Mutating an antibody Fv against a Lactobacillus carboxymuconolactone decarboxylase family protein

An arginine at the end of a helix, close to the C-terminus, was the landmark of this site on a Lactobacillus carboxymuconolactone decarboxylase family protein. Both chains of the starting Fv touched it. Every structure and outcome here is a computed view of the interface, with no lab measurement behind it.

Target: MSIKDEAQAAHANLLAKTDPEALERINHFAFDELQNDVDLPDRTKMLSTLAYLLGCQGLDEYKIMLPVALDNSVSPVGAKEVLYQAPDYLGLSRVLPFFKATNDILTARGIKLPLAG

Starting Fv: VH: EVQLQESGPSLVKPSQTLSLTCSVTGDSITSGYWSWIRKFPGNKLEYMGYIYDDGDTAYHPSLKSRISITRDTSKNQYYLQLNSVTTEDTATYYCARTPPEYWGQGTSVTVSS VL: DIVLTQSPATLSVTPGDSVSLSCRASQSILIMLHWYQQKSHESPRLLIKYRSWLLSGIPSRFSGSGSGTDFTLSINSVETEDFGMYFCQQSLEMPFTFGGGTKLEIK

Computed backbone of the complex, before any changes:
């Protein structure tokens, strides 16, 4: 069970009824052309996913993928480290909504804030 | 392959503390989310809580005053303590890794005088 | 707490029938819904995670679908080994919760 397959499932639900041709092209590009040649550790894949969702300002998709990342070897501290690295590149105002989303999700899942460590 | 196995007493008297051990092989408990789940008579499942990476825990709010999940990383084991048990705590107890792809076999615990 | 309501409580079918089991959440749980099978005297077995992701080793006759608060487990052409209890579970928000279950039994 790979991160690629989880992403395909999420995209299928979003577009299957409204944009089936676009879904087919997205799946082909994301999964056939950008293939993973070697399994990366799940943590590395998930951290990379969170980082580029932050970079492209994909807040709705970030809210979906953060709980998945937490289930797949990303610690709460690790998830926040993605955000701590971002203000120098993105500007603080672009990062703050992701801090709020992250805190909301961690708190909903029972994680105590502030994080130890 | 990750394997989990519960151990502990099958009978506990009311007001005592239920103590269970989950022994884990095939992965380190120092990463991931390691859970206790119980199944009551009548097929009701309850997610009791978990311990994660840095040893922090998250608990079902209704159990928070009586539950403790701890671990010993040198033994690759984690533990459930449930204080002040009543007959309503009679259940089959499972340890599991979240998302629970891996479950222990379960251990039946009866709380009775 | 997020309540998961499973229906029907019992579903009686003949092997070869195709069936759908329902799980409805009291609020949106995104994709954080998982389906388990539990047979008598066994531990629960995860069939599907994140709404639609079929685990390795689970027959392809099982599938999951849904949106928002309404989720469905489908079994295309039930086989005799499929009879047992089925539970949904959400993992978005503590306390994580399970549905009450659907018993799939032979008619």
């Amino acid at each position: 069970m790979s991160i690629k397959d989880e992403a395909q499932a999420a995209h299928a639900n979003l577009l299957a009824k409204t944009d089936p041709e676009a879904l087919e092209r997205i799946n082909h590009f994301a999964f056939d052309e950008l293939q993973n040649d070697v399994d990366l550790p799940d943590r590395t894949k998930m951290l990379s996913t969170l980082a580029y969702l932050l970079g492209c300002q994909g807040l709705d998709e970030y809210k979906i993928m953060l709980p998945v990342a937490l289930d797949n070897s990303v610690s709460p501290v690790g998830a926040k480290e993605v955000l701590y690295q971002a203000p120098d590149y993105l500007g603080l105002s672009r990062v703050l909504p992701f801090f709020k989303a992250t805190n909301d999700i961690l708190t909903a899942r029972g994680i105590k804030l502030p994080l130890a460590g | 392959e990750v394997q989990l196995q519960e151990s502990g007493p099958s009978l506990v008297k009311p007001s005592q503390t239920l103590s269970l051990t989950c022994s884990v092989t095939g992965d380190s408990i120092t990463s991931g989310y390691w859970s206790w789940i119980r199944k009551f008579p009548g097929n009701k499942l309850e997610y009791m809580g978990y311990i994660y990476d840095d040893g922090d825990t998250a608990y079902h709010p209704s159990l928070k005053s009586r539950i403790s999940i701890t671990r010993d990383t040198s033994k690759n084991q984690y533990y459930l303590q449930l204080n002040s048990v009543t007959t309503e705590d009679t259940a089959t107890y499972y340890c599991a890794r979240t998302p629970p792809e891996y479950w222990g076999q379960g251990t039946s615990v009866t709380v009775s005088s | 707490d997020i309540v998961l309501t499973q229906s029907p409580a019992t579903l009686s079918v003949t092997p070869g029938d195709s069936v759908s089991l329902s799980c409805r959440a009291s609020q949106s749980i995104l994709i954080m819904l998982h389906w388990y099978q539990q047979k008598s005297h066994e531990s629960p077995r995860l069939l599907i995670k994140y709404r639609s992701w079929l685990l390795s080793g689970i027959p392809s006759r099982f599938s999951g679908s849904g949106s928002g608060t309404d989720f469905t487990l489908s079994i295309n052409s039930v086989e005799t080994e499929d009879f047992g209890m089925y539970f949904c579970q959400q993992s978005l928000e503590m306390p994580f919760t399970f549905g009450g279950g659907t018993k799939l039994e032979i008619k």

Binder residues are marked VH or VL and numbered sequentially along each chain, not by an antibody scheme. Unmarked residues belong to the target. The parent is the best design so far, initially the starting Fv.

Step 1. VH T57I + VL S56F + VL S91D greatly weakened predicted binding. VH T57 had only grazed G110 and VL S56 had no lasting contact, but the VL S91 backbone had hydrogen-bonded to R109. The variant could not be placed reliably. An aspartate near the acidic D71 was one possible cause.

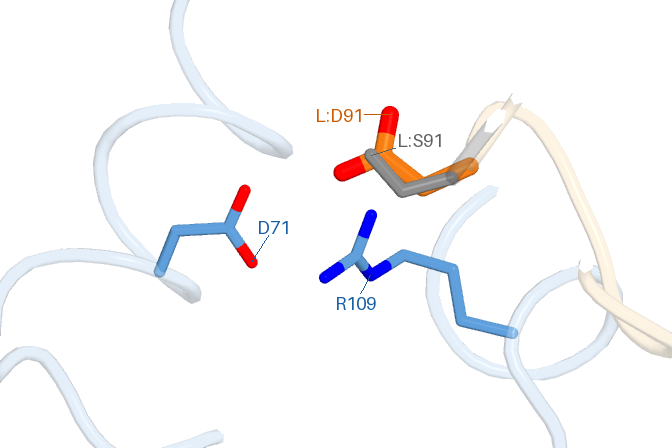
VL S91D near D71 and R109, overlaid on the parent's pose, with the old side chain gray, the new one orange and target residues blue. Throughout, dashed lines are the polar contacts of just the one model drawn; only those that persist from model to model count as bonds in the text.

Step 2. With VH Y33L + VL L92P + VL F96L in place, the target was predicted to be engaged far worse than by the parent. VH Y33 had rested on L70 and VL F96 on R109, while VL L92 was peripheral. No dependable pose emerged. Losing those rings or constraining CDR-L3 with proline could have been responsible.

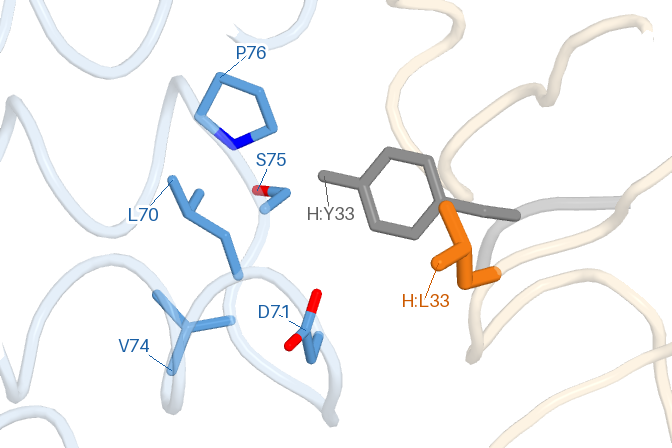
VH Y33L with L70, D71, V74, S75 and P76.

Step 3. In the VL K49Y + VL L92V variant, modelled recognition was much poorer. The framework residue VL K49 had no stable contact, and VL L92 merely brushed P67, A108 and R109. The variant's placement was uncertain, and the old contacts did not explain the loss.

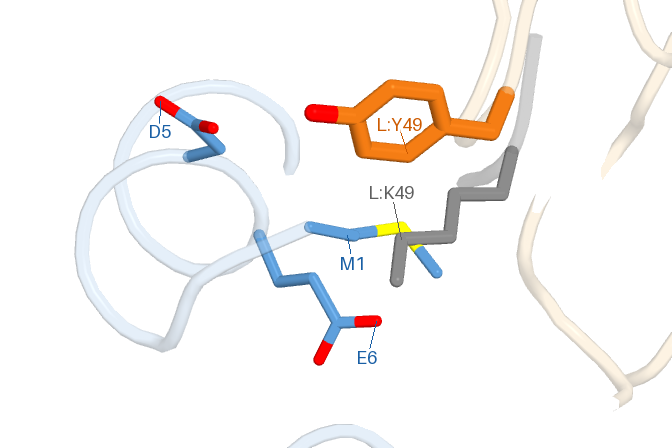
VL K49Y with M1, D5 and E6.

Step 4. Relative to the parent, VH A58L + VL Y50F sharply weakened the predicted association. VH A58 had sat against G110, and VL Y50 had covered V68 while hydrogen-bonding to D71 and N72. Phenylalanine lacks the hydroxyl for such bonds, and leucine may have crowded G110, though no reliable pose was available to check.

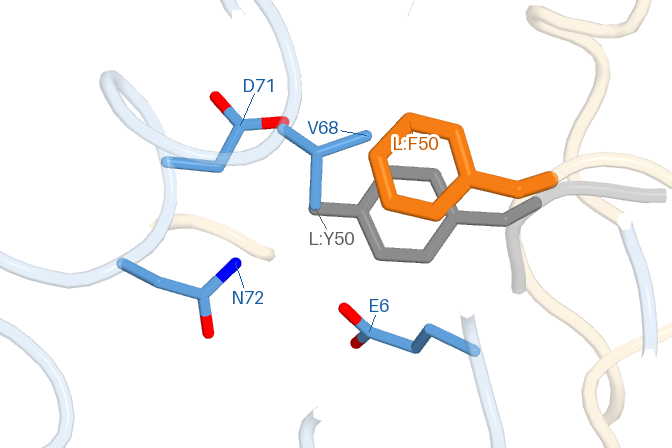
VL Y50F, overlaid on the parent's pose, with E6, V68, D71 and N72.

Step 5. VL L30F + VL L55F gave essentially no change in computed affinity. VL L30 had skimmed K63 and I64, VL L55 had no regular partner, and neither phenylalanine found one. The pose shifted and VH Y33 reached D71, but the parent was kept.

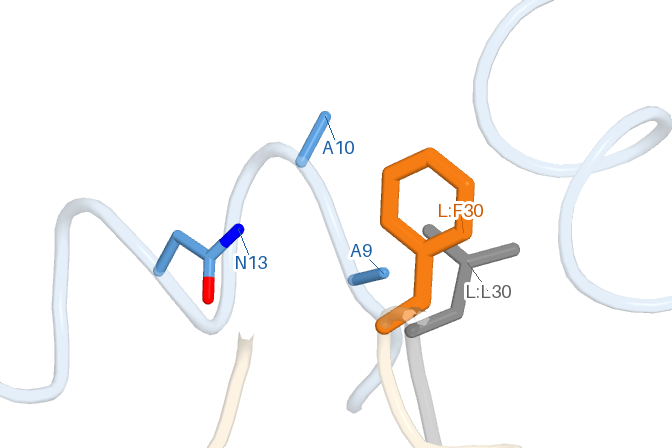
VL L30F with A9, A10 and N13, the parent overlaid on the new pose.

Step 6. VH Y52F + VH T57I weakened predicted binding. VH Y52 had lain against P76 and I111, and VH T57 had grazed G110. The variant had no trustworthy pose. VH T57I had now featured in two losses, but without being tested alone it could not be blamed over the missing hydroxyl.

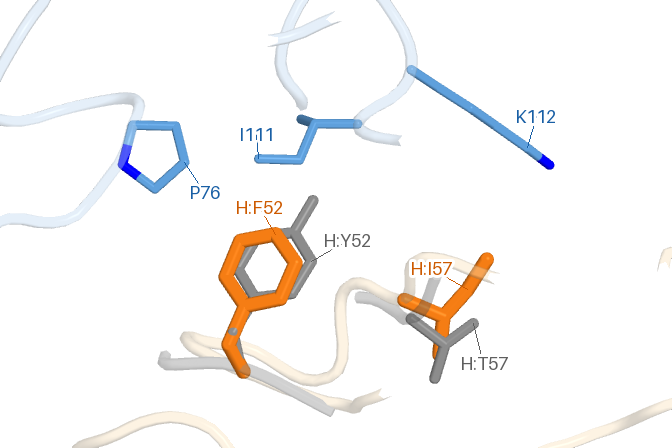
VH Y52F and VH T57I with P76, I111 and K112.

Step 7. With VL L54D + VL F96P, modelled engagement fell far below the parent's, and the placement was again unresolved. VL L54 had no consistent contact, so suspicion fell on VL F96, which had lain against R109. An aromatic face suits arginine's flat, charged group, and proline offers none.

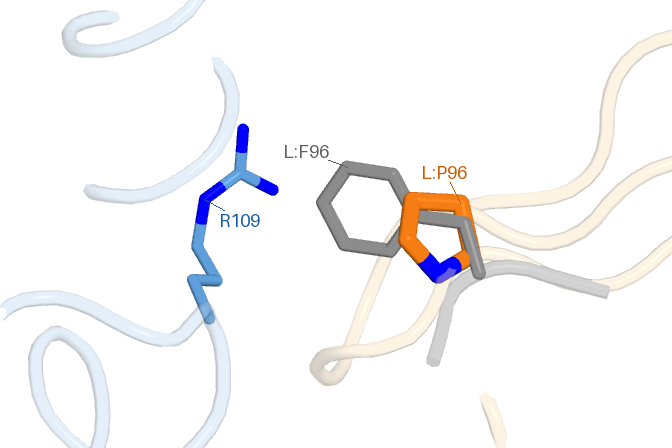
VL F96P beside R109, overlaid on the parent's pose.

Step 8. In the VH Y50I + VL I31L + VL E93W variant, predicted recognition was far poorer. VH Y50 had hydrogen-bonded to the R109 backbone and leaned on I111, VL I31 had touched I64, and VL E93 had touched A108. No convincing pose remained. An isoleucine side chain cannot make that hydrogen bond, which may have contributed.

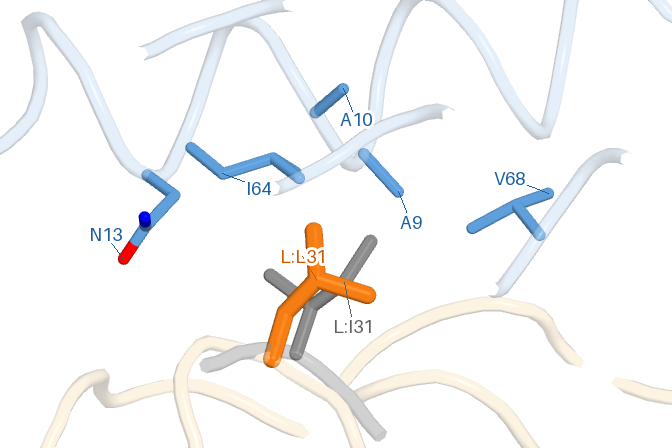
VL I31L with A9, A10, N13, I64 and V68.

Step 9. VH Y33M + VH T98G greatly strengthened the computed association. VH M33 lay against D71, whereas the tyrosine had rested on L70, and VH G98 only brushed D71, as the threonine had. The pose shifted, and VH Y52 gained a hydrogen bond to the L70 backbone plus contact with L70 and S75. A slim, flexible methionine and a glycine may have let VH settle in, which leucine with its partners in step 2 apparently did not. The pair became the new parent.

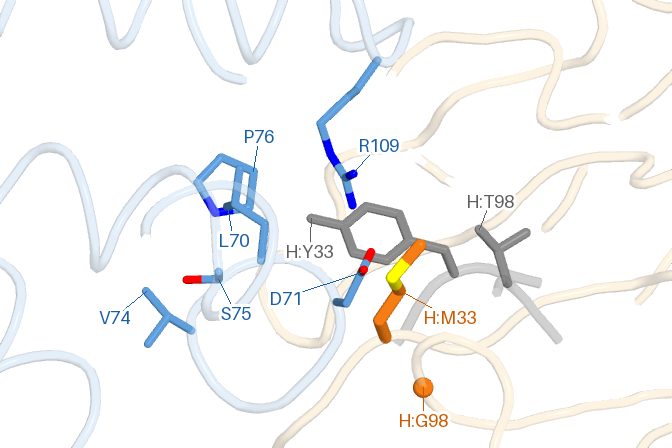
VH Y33M and VH T98G with L70, D71, V74, S75, P76 and R109.

Step 10. VH Y50E + VH A58D + VL Y50D brought a large loss in predicted affinity, with no credible pose. VH Y50 had held the R109 backbone and I111, VH A58 had met G110, and VL Y50 had covered V68 and bonded to D71 and N72. Acids were probably poor substitutes on these nonpolar patches, particularly next to D71.

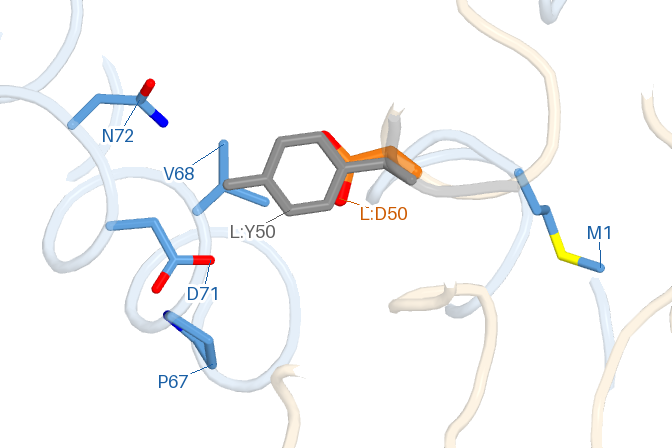
VL Y50D, overlaid on the parent's pose, with M1, P67, V68, D71 and N72.

Step 11. VL L30P + VL S91E severely weakened modelled binding. VL P30 lost the leucine's faint contact with I64. VL E91 kept the backbone bond to R109 and added a salt bridge to it, but replaced the serine's hydrogen bond to D71 with a nearby like charge. VH D54 also let go of V77. Repulsion from D71 may have outweighed the salt bridge, which would fit step 1 too.

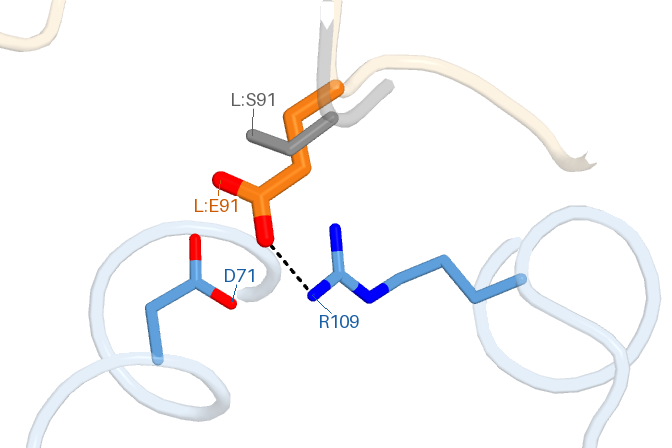
VL S91E with D71 and R109.

Step 12. With VH D56N + VL W53I in place, the target was predicted to be engaged better than by the parent. VH N56 kept the L115 contact and the hydrogen bond to the A116 backbone, trading contact with P76 for A116. VL I53 sat against D5 and E6, whereas the tryptophan had reached F31 and Q35. A neutral amide may have suited the nonpolar C-terminal loop, or isoleucine the N-terminal helix. Both were carried forward.

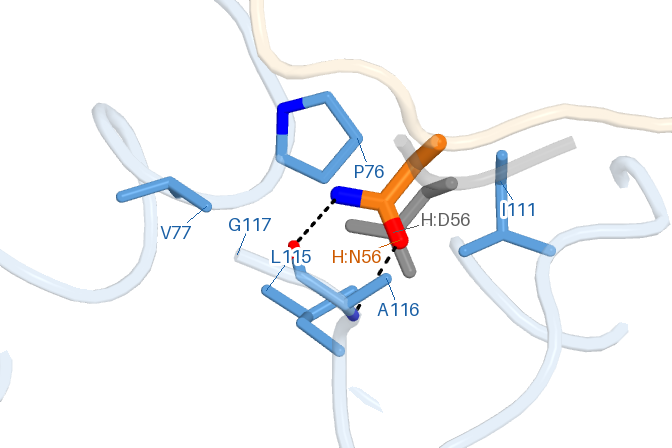
VH D56N with P76, V77, I111, L115, A116 and G117.

Step 13. In the VH S31Y + VH P99E variant, computed recognition was poorer. The serine had hardly reached S73, while VH Y31 contacted S73 and R43 and bonded to the R43 backbone. VH D53 gained a salt bridge to R43, and VH E99 exchanged the proline's D71 contact for a hydrogen bond to N72. These gains did not explain the loss, though another acid near D71 might.

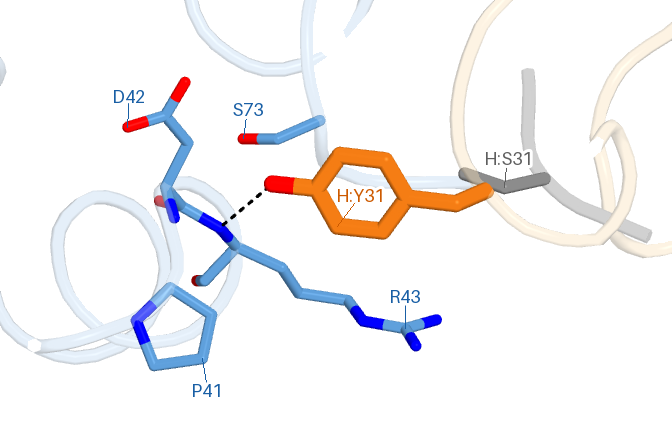
VH S31Y with P41, D42, R43 and S73.

Step 14. Relative to the parent, VH Y52I + VL F96Y greatly weakened the predicted association. VH Y52 had bonded to the L70 backbone and spanned L70, S75, P76 and I111; isoleucine kept only P76. VL Y96 hydrogen-bonded to R109 instead of lying against it. VH M33 lost D71 and VH D54 lost S75, suggesting that the VH Y52 side chain had anchored its neighbours.

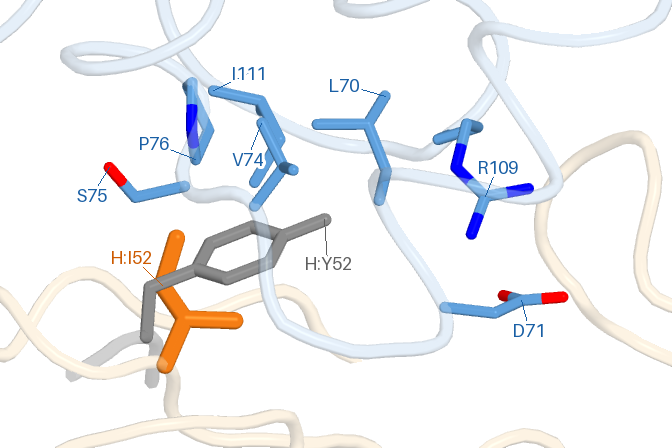
VH Y52I with L70, D71, V74, S75, P76, R109 and I111.

Step 15. VH S31V + VH P99G + VL M32Y gave a gain in predicted affinity. VH V31 made firmer contact with S73, while VH G99 largely gave up the proline's contact with D71. VL Y32 kept P67, dropped V68 and hydrogen-bonded to the I64 backbone. VH Y52 gained a bond to R109, although VL I31 lost I64 and VL Y50 lost its N72 bond and its packing against D71. The new hydrogen bonds plausibly outweighed those losses, and all three mutations entered the parent.

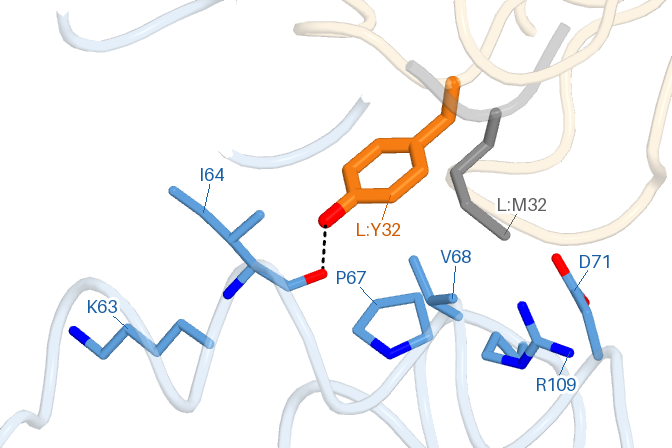
VL M32Y with K63, I64, P67, V68, D71 and R109.

Step 16. VH E101D + VL S56D had no appreciable effect on modelled binding. Both original residues had only skimmed M1, and neither aspartate made a lasting contact. These edge positions apparently contributed little, and the parent stayed.

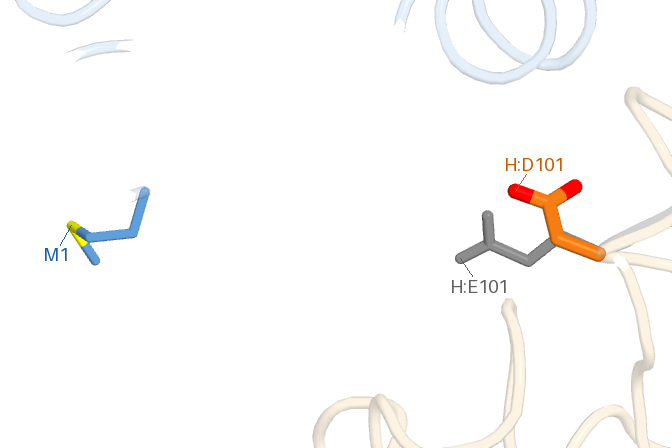
VH E101D with M1.

Step 17. With VH D53I + VH D54W + VH G98A, predicted engagement was far worse than the parent's. VH D54 had hydrogen-bonded to S75 and the V77 backbone, but tryptophan only rested on V77. VH I53 lost a marginal S75 contact, and VH A98 still just brushed D71. VH N56 exchanged L115 for P76 and VL S91 regained its backbone bond to R109, while VH M33 lost D71 and VH Y52 lost R109. Removing the aspartate's hydrogen bonds was a likely contributor.

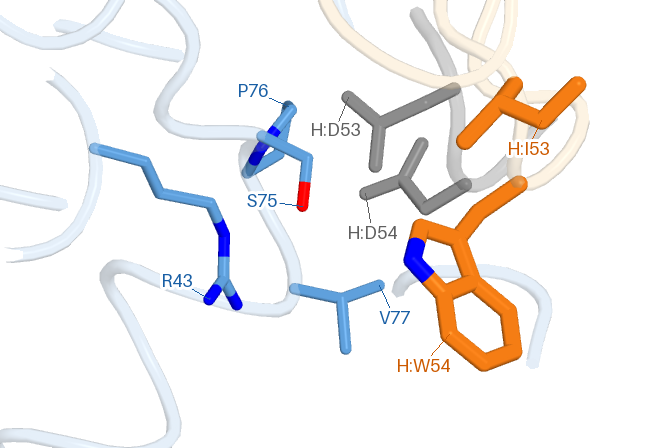
VH D54W and VH D53I with R43, S75, P76 and V77.

Step 18. In the VH Y50V + VL K49W + VL L92I variant, modelled recognition was much poorer. VH V50 lost the tyrosine's hold on the R109 backbone and I111. VL W49 touched M1 and D71 but gave up the lysine's salt bridge to E6, and VL I92 stayed peripheral. VH Y52 lost L70 and VH V31 lost S73. New contacts elsewhere, including a bond from VL R51 to the A9 backbone, apparently could not replace these.

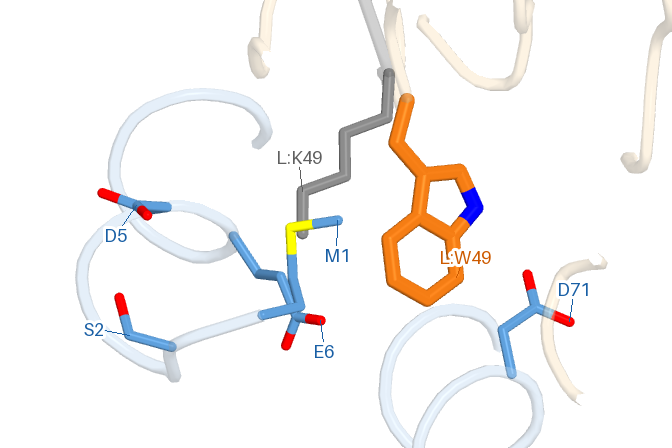
VL K49W with M1, S2, D5, E6 and D71.

The best design was the step 15 variant, carrying VH S31V + VH Y33M + VH D56N + VH T98G + VH P99G + VL M32Y + VL W53I. Its interface was modelled confidently, and its predicted binding was far better than at the start.

Final Fv: VH: EVQLQESGPSLVKPSQTLSLTCSVTGDSITVGMWSWIRKFPGNKLEYMGYIYDDGNTAYHPSLKSRISITRDTSKNQYYLQLNSVTTEDTATYYCARGGPEYWGQGTSVTVSS VL: DIVLTQSPATLSVTPGDSVSLSCRASQSILIYLHWYQQKSHESPRLLIKYRSILLSGIPSRFSGSGSGTDFTLSINSVETEDFGMYFCQQSLEMPFTFGGGTKLEIK

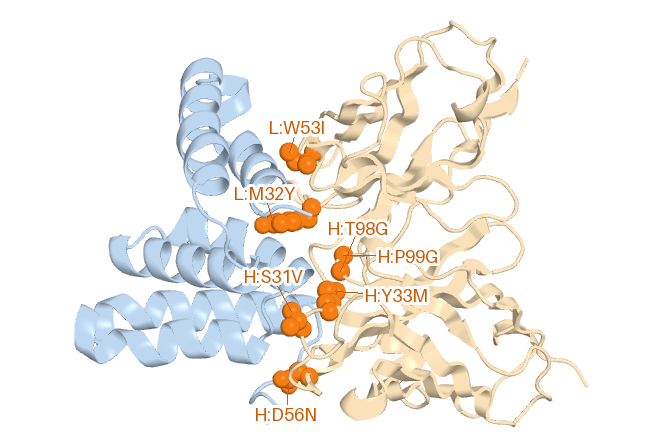
The final complex, with the target pale blue, the binder pale orange and the mutated side chains as orange spheres.

No mutation was tested alone, so the preferences at single positions are inferences. Around A108 to I111, the predictions favored tyrosine at VH 50 to bond to the R109 backbone, phenylalanine at VL 96 against its side chain and a small alanine at VH 58 beside G110, with VL M94 pairing backbone to backbone with A108. VH Y52 linked this patch to L70, S75 and P76, and seemed to need both ring and hydroxyl.

Along the helix bearing D71, they favored tyrosines at VL 32 and VL 50, methionine at VH 33, serine at VL 91 and glycines at VH 98 and VH 99. Further out, they favored valine at VH 31 against S73, aspartate at VH 54 for S75 and V77, asparagine at VH 56 for the A116 backbone, lysine at VL 49 opposite E6 and isoleucine at VL 53 against the N-terminal helix.

The predictions argued against adding acids near D71, even one that could pair with R109, against proline at VL 92 or VL 96, and against trading the hydrogen-bonding side chains at VH 50, VH 52, VH 54 and VL 50 for purely nonpolar ones.